An arginine at the start of a glycine-rich loop is the most distinctive residue of this site on an acetyltransferase from Liquorilactobacillus satsumensis. Lysines lie just before it, and aromatic and aliphatic side chains lie nearby. All structures and binding outcomes described here are computed, not measured.

The target sequence is: MTTQDYQQAYALWESVPGMHLSSLDNSFAGIARVIAANPTLCLVAVAQGEVVATALGATDGRKGYLYHVAVAKKQRGQGLAKTLVHTITARLKHRKINKLGLFVVADNQAGQEFWVHQGFKERADIKYLDLDL

The starting design, a 75-residue minibinder, is: SAREYIKGLSKLNEENIEKLLDFIKKEFKYDDEEMVQIRKNFEKRLEDWIKSDEYSEDKFSEFLIDFYYDSAPVQ

Computed backbone of the complex, before any changes:
């Protein structure tokens, strides 16, 4: 993914129910910082010149993270999300990062089931805390 | 759960295919036009799977489960 993909990627994120676009910096400048900080981990799939899927991988050198996994409606059922996530997983593993985490909205049962199907495990033993800066 | 419902669709036949597609339509609230595309993607993926070295008829419900989750709106 490059910053040239931003407009199409953002349009795709807005189209996905439960995508929380207001809680973190999803501006052009914010996404540009994520891409620059995470070389080779922010991915798009393109069909006929259009962005049809995204997956933003990140790492702090200790753990990997996934953000903004999205697939265009017409492309669903083809395993695009799985393909992008597997690419990110392989690249993180090559860098000796052996754990990948994500957040899913608590009332999004379908999303939770999707990620469990992909091999993710819910962590009931951890409380997440954040602070606005 | 969705997984348990789909697991019961164990025979490769038109009835179980239609049950899966109706379930996808209901669960993800797709309209008729969107379901035309979902059905096309399903039929293509099914044909590819049947021709593959991974094909086994006793794995049909697992194939359906994979397609169900791959057709969901992802967050």
């Amino acid at each position: 993914m490059t910053t040239q993909d931003y407009q199409q990627a953002y349009a795709l994120w807005e189209s996905v129910p439960g995508m929380h676009l207001s809680s973190l910096d999803n501006s052009f400048a914010g996404i540009a910082r994520v891409i620059a900080a995470n070389p080779t981990l922010c991915l798009v799939a393109v069909a006929q010149g259009e962005v049809v899927a995204t997956a933003l991988g990140a790492t702090d050198g200790r753990k990997g993270y996934l953000y903004h996994v999205a697939v265009a409606k017409k492309q669903r059922g083809q395993g695009l999300a799985k393909t992008l996530v597997h690419t990110i997983t392989a690249r993180l593993k090559h860098r000796k990062i052996n754990k990948l985490g994500l957040f899913v909205v608590a009332d999004n049962q379908a999303g939770q089931e999707f990620w469990v199907h992909q091999g993710f495990k819910e962590r009931a033993d951890i409380k997440y805390l954040d602070l606005d800066l | 759960s969705a997984r348990e419902y789909i697991k019961g669709l164990s025979k490769l036949n038109e009835e179980n295919i239609e049950k899966l597609l109706d379930f996808i339509k209901k669960e993800f609230k797709y309209d008729d036009e969107e379901m035309v595309q979902i059905r096309k993607n399903f039929e293509k993926r099914l044909e590819d799977w049947i021709k593959s070295d991974e094909y086994s008829e006793d794995k049909f419900s697992e194939f359906l489960i994979d397609f169900y989750y791959d057709s969901a709106p992802v967050q």

The binder meets the site mainly through its third and fourth helices and its C-terminal tail. Each trial makes a substitution in the binder and is compared with the reference, the best design so far.

Trial 1 makes Y30D, and predicted binding is about the same. In the loop before helix 3, the tyrosine's hydrogen bond to target R76 becomes a salt bridge. One polar contact seems to stand in for the other, and the starting design remains the reference.

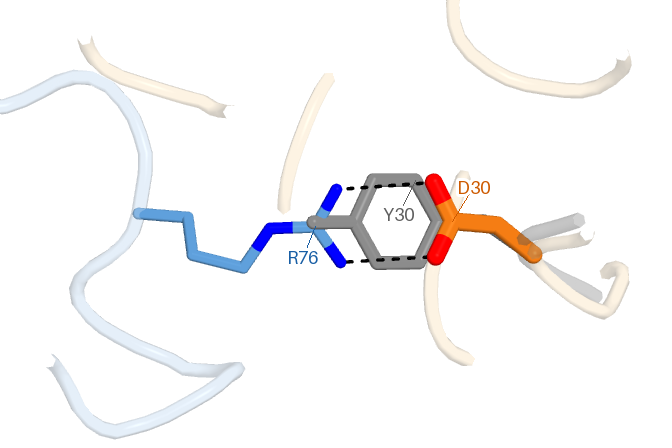
Y30D is shown beside target R76, with the old side chain in gray, the new one in orange and target residues in blue. These views use one predicted model apiece and draw its polar contacts as dashes; some don't hold up in repeat predictions, and the text doesn't count them.

In trial 2, P73G gives what is expected to be a stronger binder. The tail proline packs against target R76. Glycine gives that up but forms a backbone hydrogen bond with target V71, while the backbone of binder V74 gains one to target N108. A more flexible tail may settle into the site more easily. P73G is carried forward.

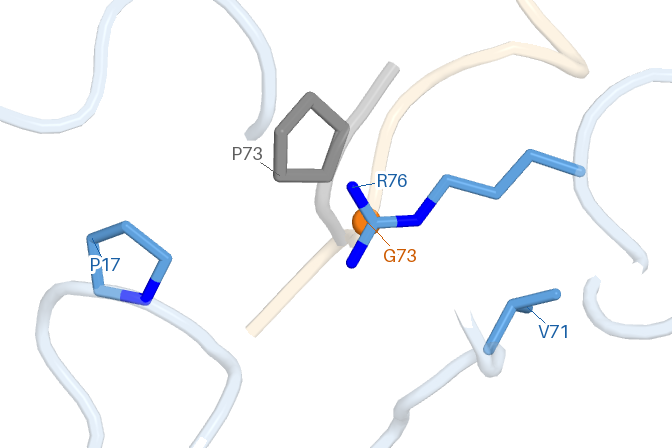
P73G is shown with target P17, V71 and R76.

Trial 3, R3M, leaves the expected strength much as it is. The arginine in helix 1 hydrogen-bonds to target H117, which methionine hardly reaches. That bond appears dispensable, and the reference is unchanged.

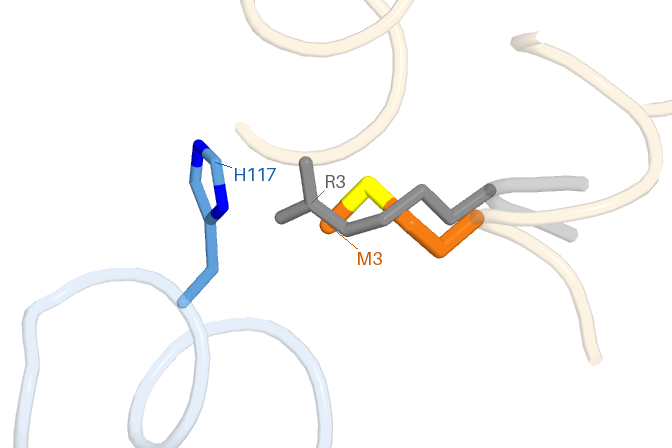
R3M is shown with target H117.

With A72V, the design in trial 4 is expected to bind more strongly. Alanine, at the base of the tail, touches target A110, and valine extends the contact to target F114. Binder V74 also shifts from target A70 to W115. The larger side chain probably covers this hydrophobic surface more fully. A72V joins P73G in the reference.

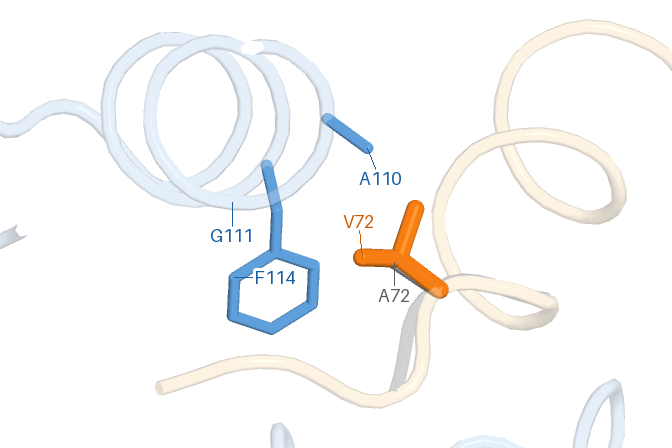
A72V is shown with target A110, G111 and F114.

Trial 5 tests D70E, and a weaker binder is expected. The aspartate in helix 4 lies against target G77 and G79 and forms a salt bridge with target K82. Glutamate keeps the glycine contacts and hydrogen-bonds to the G79 backbone, but the salt bridge is lost. Its extra length may fit poorly against this loop, so aspartate stays.

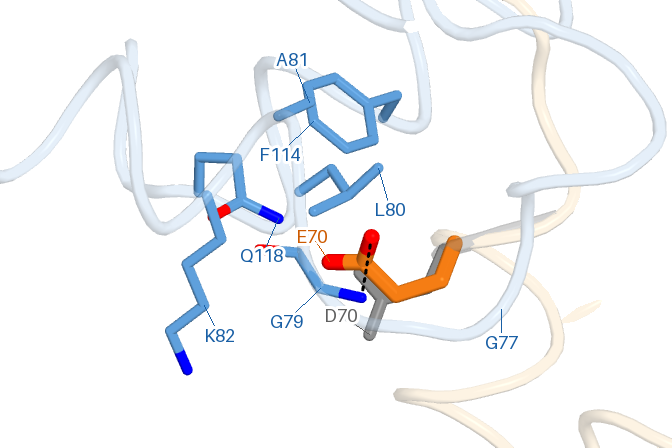
D70E is shown with target residues including G77, G79 and K82.

Q75F, in trial 6, is expected to weaken binding. The binder's terminal glutamine packs against target G18, V104 and V105 and hydrogen-bonds to the backbone of target F103 and V105. Phenylalanine instead lies among target V69, A70, V71, A81, F114 and W115. This hydrophobic packing apparently cannot replace the amide's bonds, and the substitution is dropped.

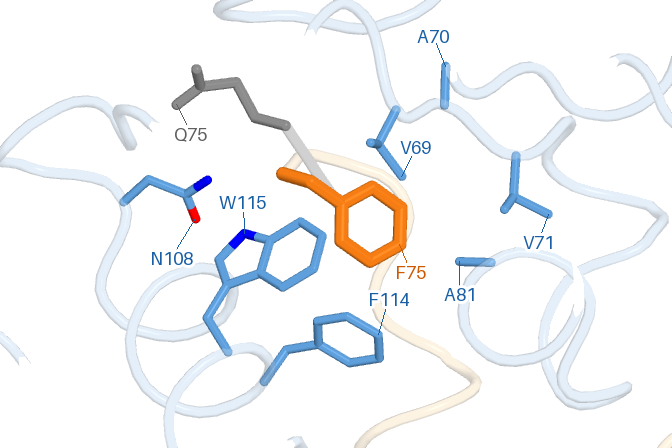
Q75F is shown with target residues including V69, V71, F114 and W115.

Trial 7 restores proline with G73P, and the result is expected to be a weaker binder. Proline packs against target V16, P17 and R76 and keeps the backbone bond to target V71, so that bond alone cannot explain glycine's advantage. Binder V74 loses touch with target W115, suggesting that the rigid ring constrains its neighbour. Glycine is retained.

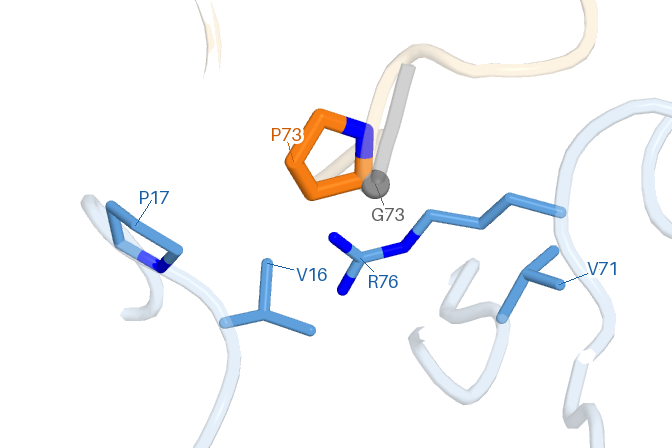
G73P is shown with target V16, P17, V71 and R76.

In trial 8, Q75H lowers the expected binding strength. Histidine keeps only the backbone hydrogen bond with target V69, losing glutamine's packing and its bonds to target F103, V105 and W115. Polarity alone seems insufficient without the amide's reach and geometry. The reference stands.

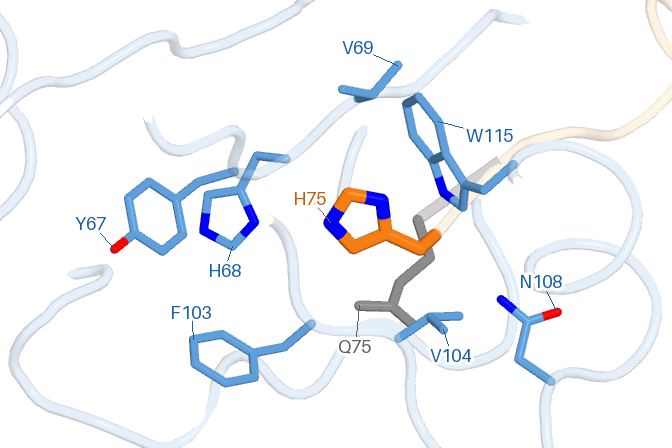
Q75H is shown with target residues including V69, F103, V104 and W115.

A weaker binder is also expected from Q75V in trial 9. Valine packs against target V69 and W115, but its side chain cannot hydrogen-bond to the backbone of target F103 or V105. Binder V74 meanwhile loses its contacts with target V69, N108 and F114, as though crowded out. Glutamine stays.

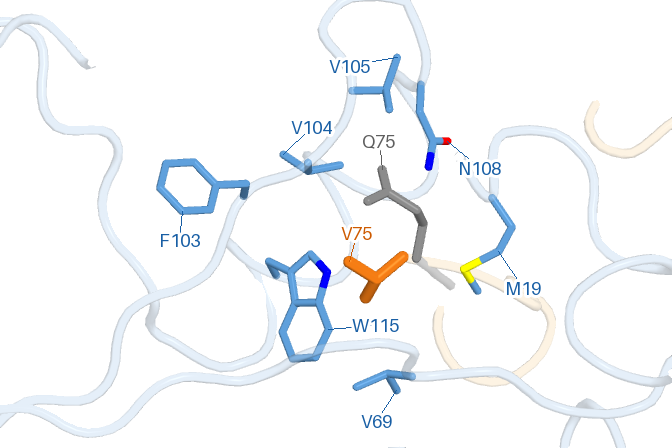
Q75V is shown with target residues including V69, F103, V105 and W115.

Trial 10 makes V74Q, which is expected to be a much weaker binder. The tail valine sits against target V69, F114 and W115. Glutamine leaves this cluster, touching target V16 and hydrogen-bonding to N108, while binder Q75 moves into it and loses its bond to target V105. A long polar side chain here seems to displace both tail residues, and it is not kept.

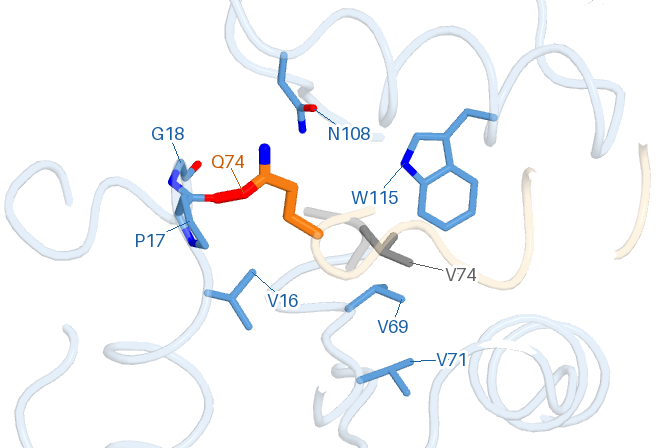
V74Q is shown with target residues including V16, V69, N108 and W115.

For E34D, in trial 11, no real change in binding is expected. Either acid in helix 3 forms a salt bridge with target K73, whose flexible side chain can presumably accommodate the difference in length. The reference keeps glutamate.

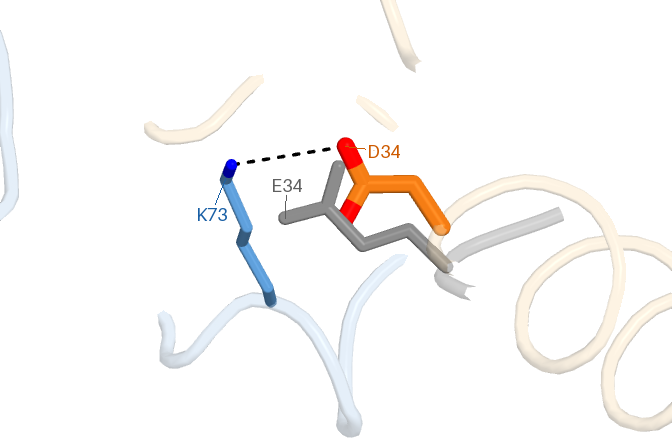
E34D is shown with target K73.

The V74I design of trial 12 is expected to bind more weakly. Isoleucine keeps valine's contacts and adds target A81, but binder V72 loses its packing against target F114. The extra bulk may come at that neighbour's expense, so valine remains.

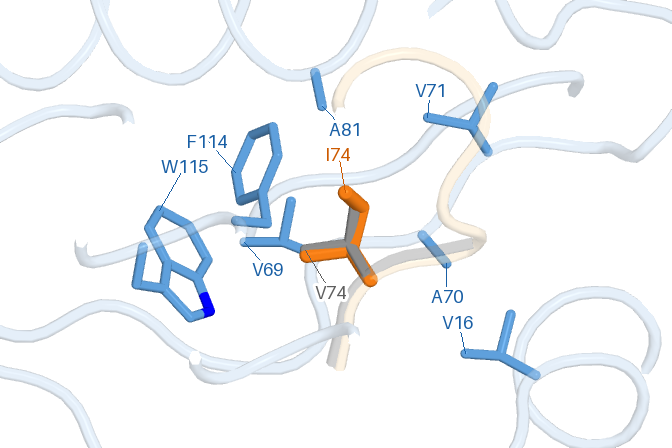
V74I is shown with target residues including V69, A81, F114 and W115.

Trial 13 introduces Y69R, and a far weaker binder is expected. The tyrosine in helix 4 rests on target E113, F114 and H117. Arginine contacts only H117, and binder R3 and D66 both lose their hydrogen bonds to that histidine. A broad aromatic ring probably covers this helix face better than a flexible, charged chain. Tyrosine is kept.

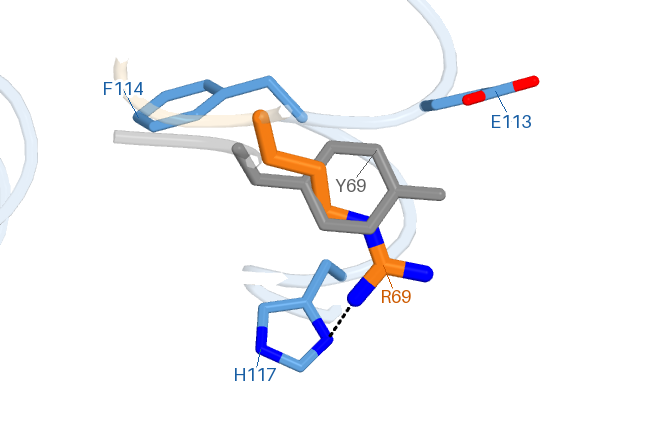
Y69R is shown with target E113, F114 and H117.

With E34W in trial 14, expected binding falls sharply. Tryptophan packs against target K73 but cannot form the salt bridge. Since aspartate is tolerated here, the likely cause is the lost negative charge, perhaps compounded by the ring's bulk. The substitution is discarded.

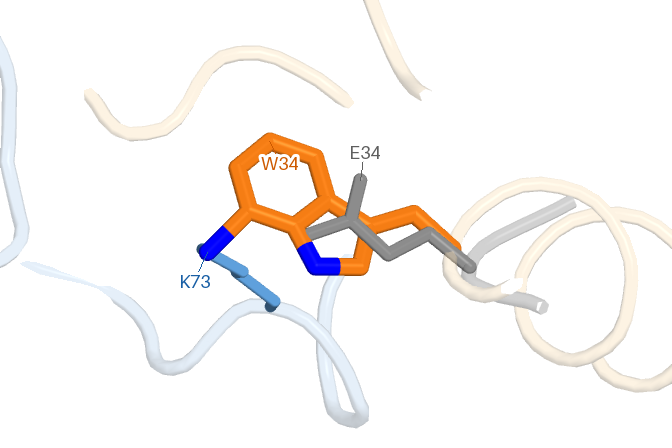
E34W is shown with target K73.

Trial 15, V74T, is expected to yield a weaker binder. Threonine is close to valine in shape, still packs against target V69 and F114, and adds a hydrogen bond to the V69 backbone. However, it loses target W115 and N108, and binder Q75 lets go of target V105. The position seems to need both valine's size and its nonpolar character, so the reference holds.

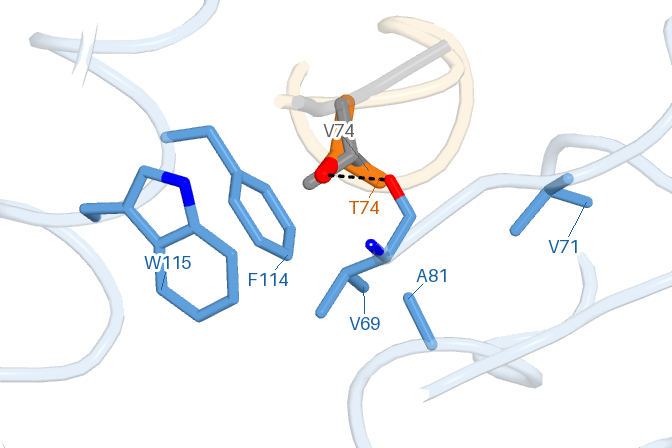
V74T is shown with target residues including V69, F114 and W115.

F67A, in trial 16, is expected to bind about as well as the reference. The phenylalanine in helix 4 touches target G77, whereas alanine makes no lasting contact with the target. The ring appears to add little to this interface, though the reference retains it.

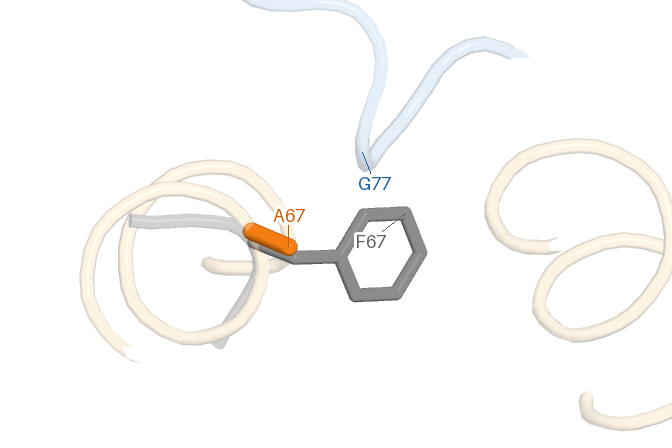
F67A is shown with target G77.

In trial 17, S71M is expected to make a stronger binder. Serine, at the end of helix 4, only grazes target R76 and G77, while methionine packs against R76. Binder Y30 trades its hydrogen bond to R76 for packing and a hydrogen bond with target K73, which the backbone of binder K29 now bonds to as well. These gains seem to outweigh the losses, which include binder F28's contact with target A110. S71M is carried forward with P73G and A72V.

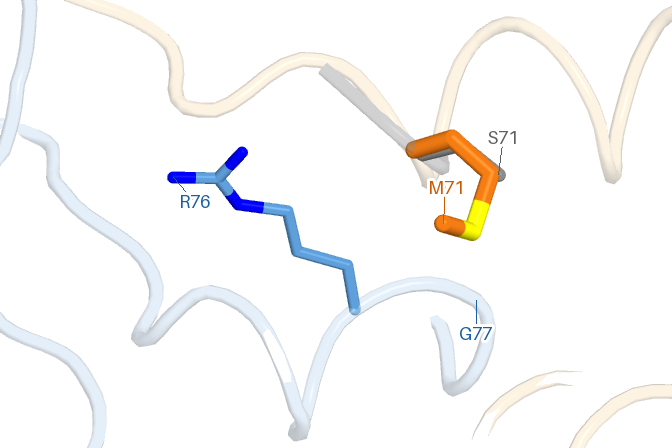
S71M is shown with target R76 and G77.

Trial 18 tests D70F, and the design is expected to be a much weaker binder. Phenylalanine packs against target G77, G79 and K82 but loses the hydrogen bond that aspartate now makes to the G79 backbone. In helix 3, binder E34 loses its packing against target K73, and binder Q37 and I38 lose theirs against target K74. As with glutamate, a larger side chain seems to fit this loop poorly. Aspartate stays.

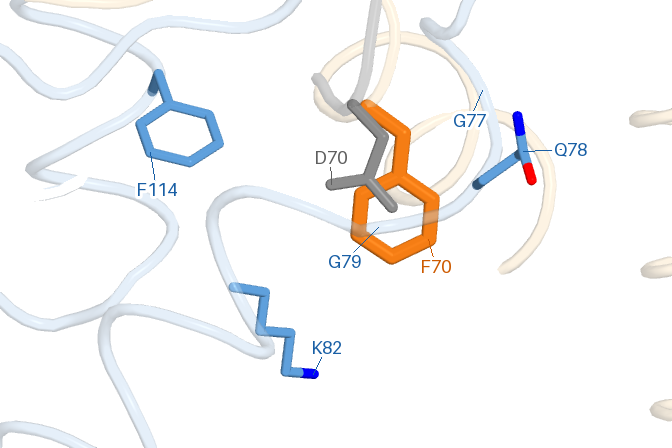
D70F is shown with target residues including G77, G79 and K82.

Trial 19 repeats Y30D on the current reference, and a far weaker binder is expected. Aspartate forms a salt bridge with target K73, but the tyrosine's packing and its bond to the K73 backbone disappear, as does the bond from binder K29. The same substitution is neutral in trial 1, so tyrosine seems to matter once it rests against K73 in the presence of binder M71. It is retained.

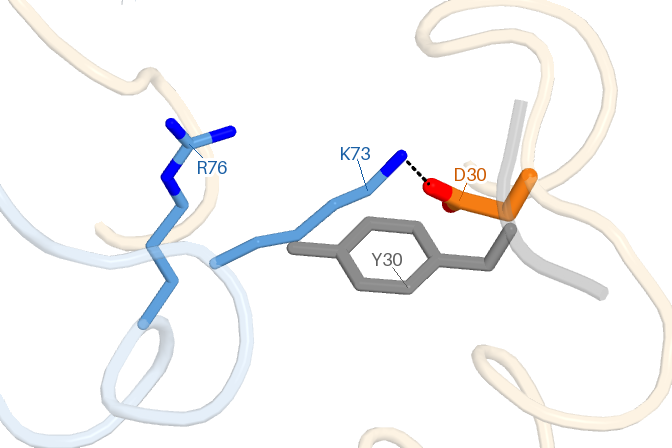
Y30D is shown with target K73 and R76.

The best design overall combines S71M, A72V and P73G. It is expected to be a much stronger binder than the starting design, and its interface is predicted with confidence.

Its sequence is: SAREYIKGLSKLNEENIEKLLDFIKKEFKYDDEEMVQIRKNFEKRLEDWIKSDEYSEDKFSEFLIDFYYDMVGVQ

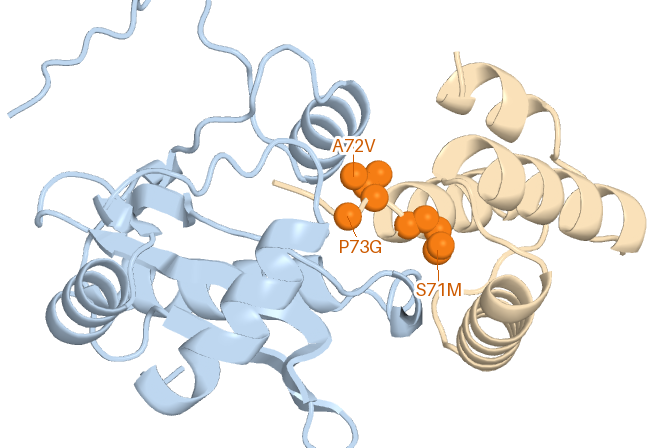
The final complex is shown with the target in pale blue, the binder in pale orange and the side chains that differ from the start as orange spheres.

For this target, the predictions favor a closely fitted binder tail. They call for valine at 72 against target A110 and F114, flexible glycine at 73, valine at 74 against target V69 and F114, and glutamine at 75 to bond with the backbone of target F103 and V105. In binder helix 4, they favor tyrosine at 69 over target F114 and H117, compact aspartate at 70 against the glycine-rich loop, and methionine at 71 along target R76. Target K73 is best met by an acid at binder position 34 and, with that methionine present, tyrosine at 30. Binder positions 3 and 67 appear more forgiving.

The predictions disfavor proline at binder position 73, larger or polar side chains at 74, rings or valine at 75, arginine at 69, anything larger than aspartate at 70, and tryptophan at 34. New packing or a new salt bridge is often not enough when it costs existing contacts, including those of neighbouring residues.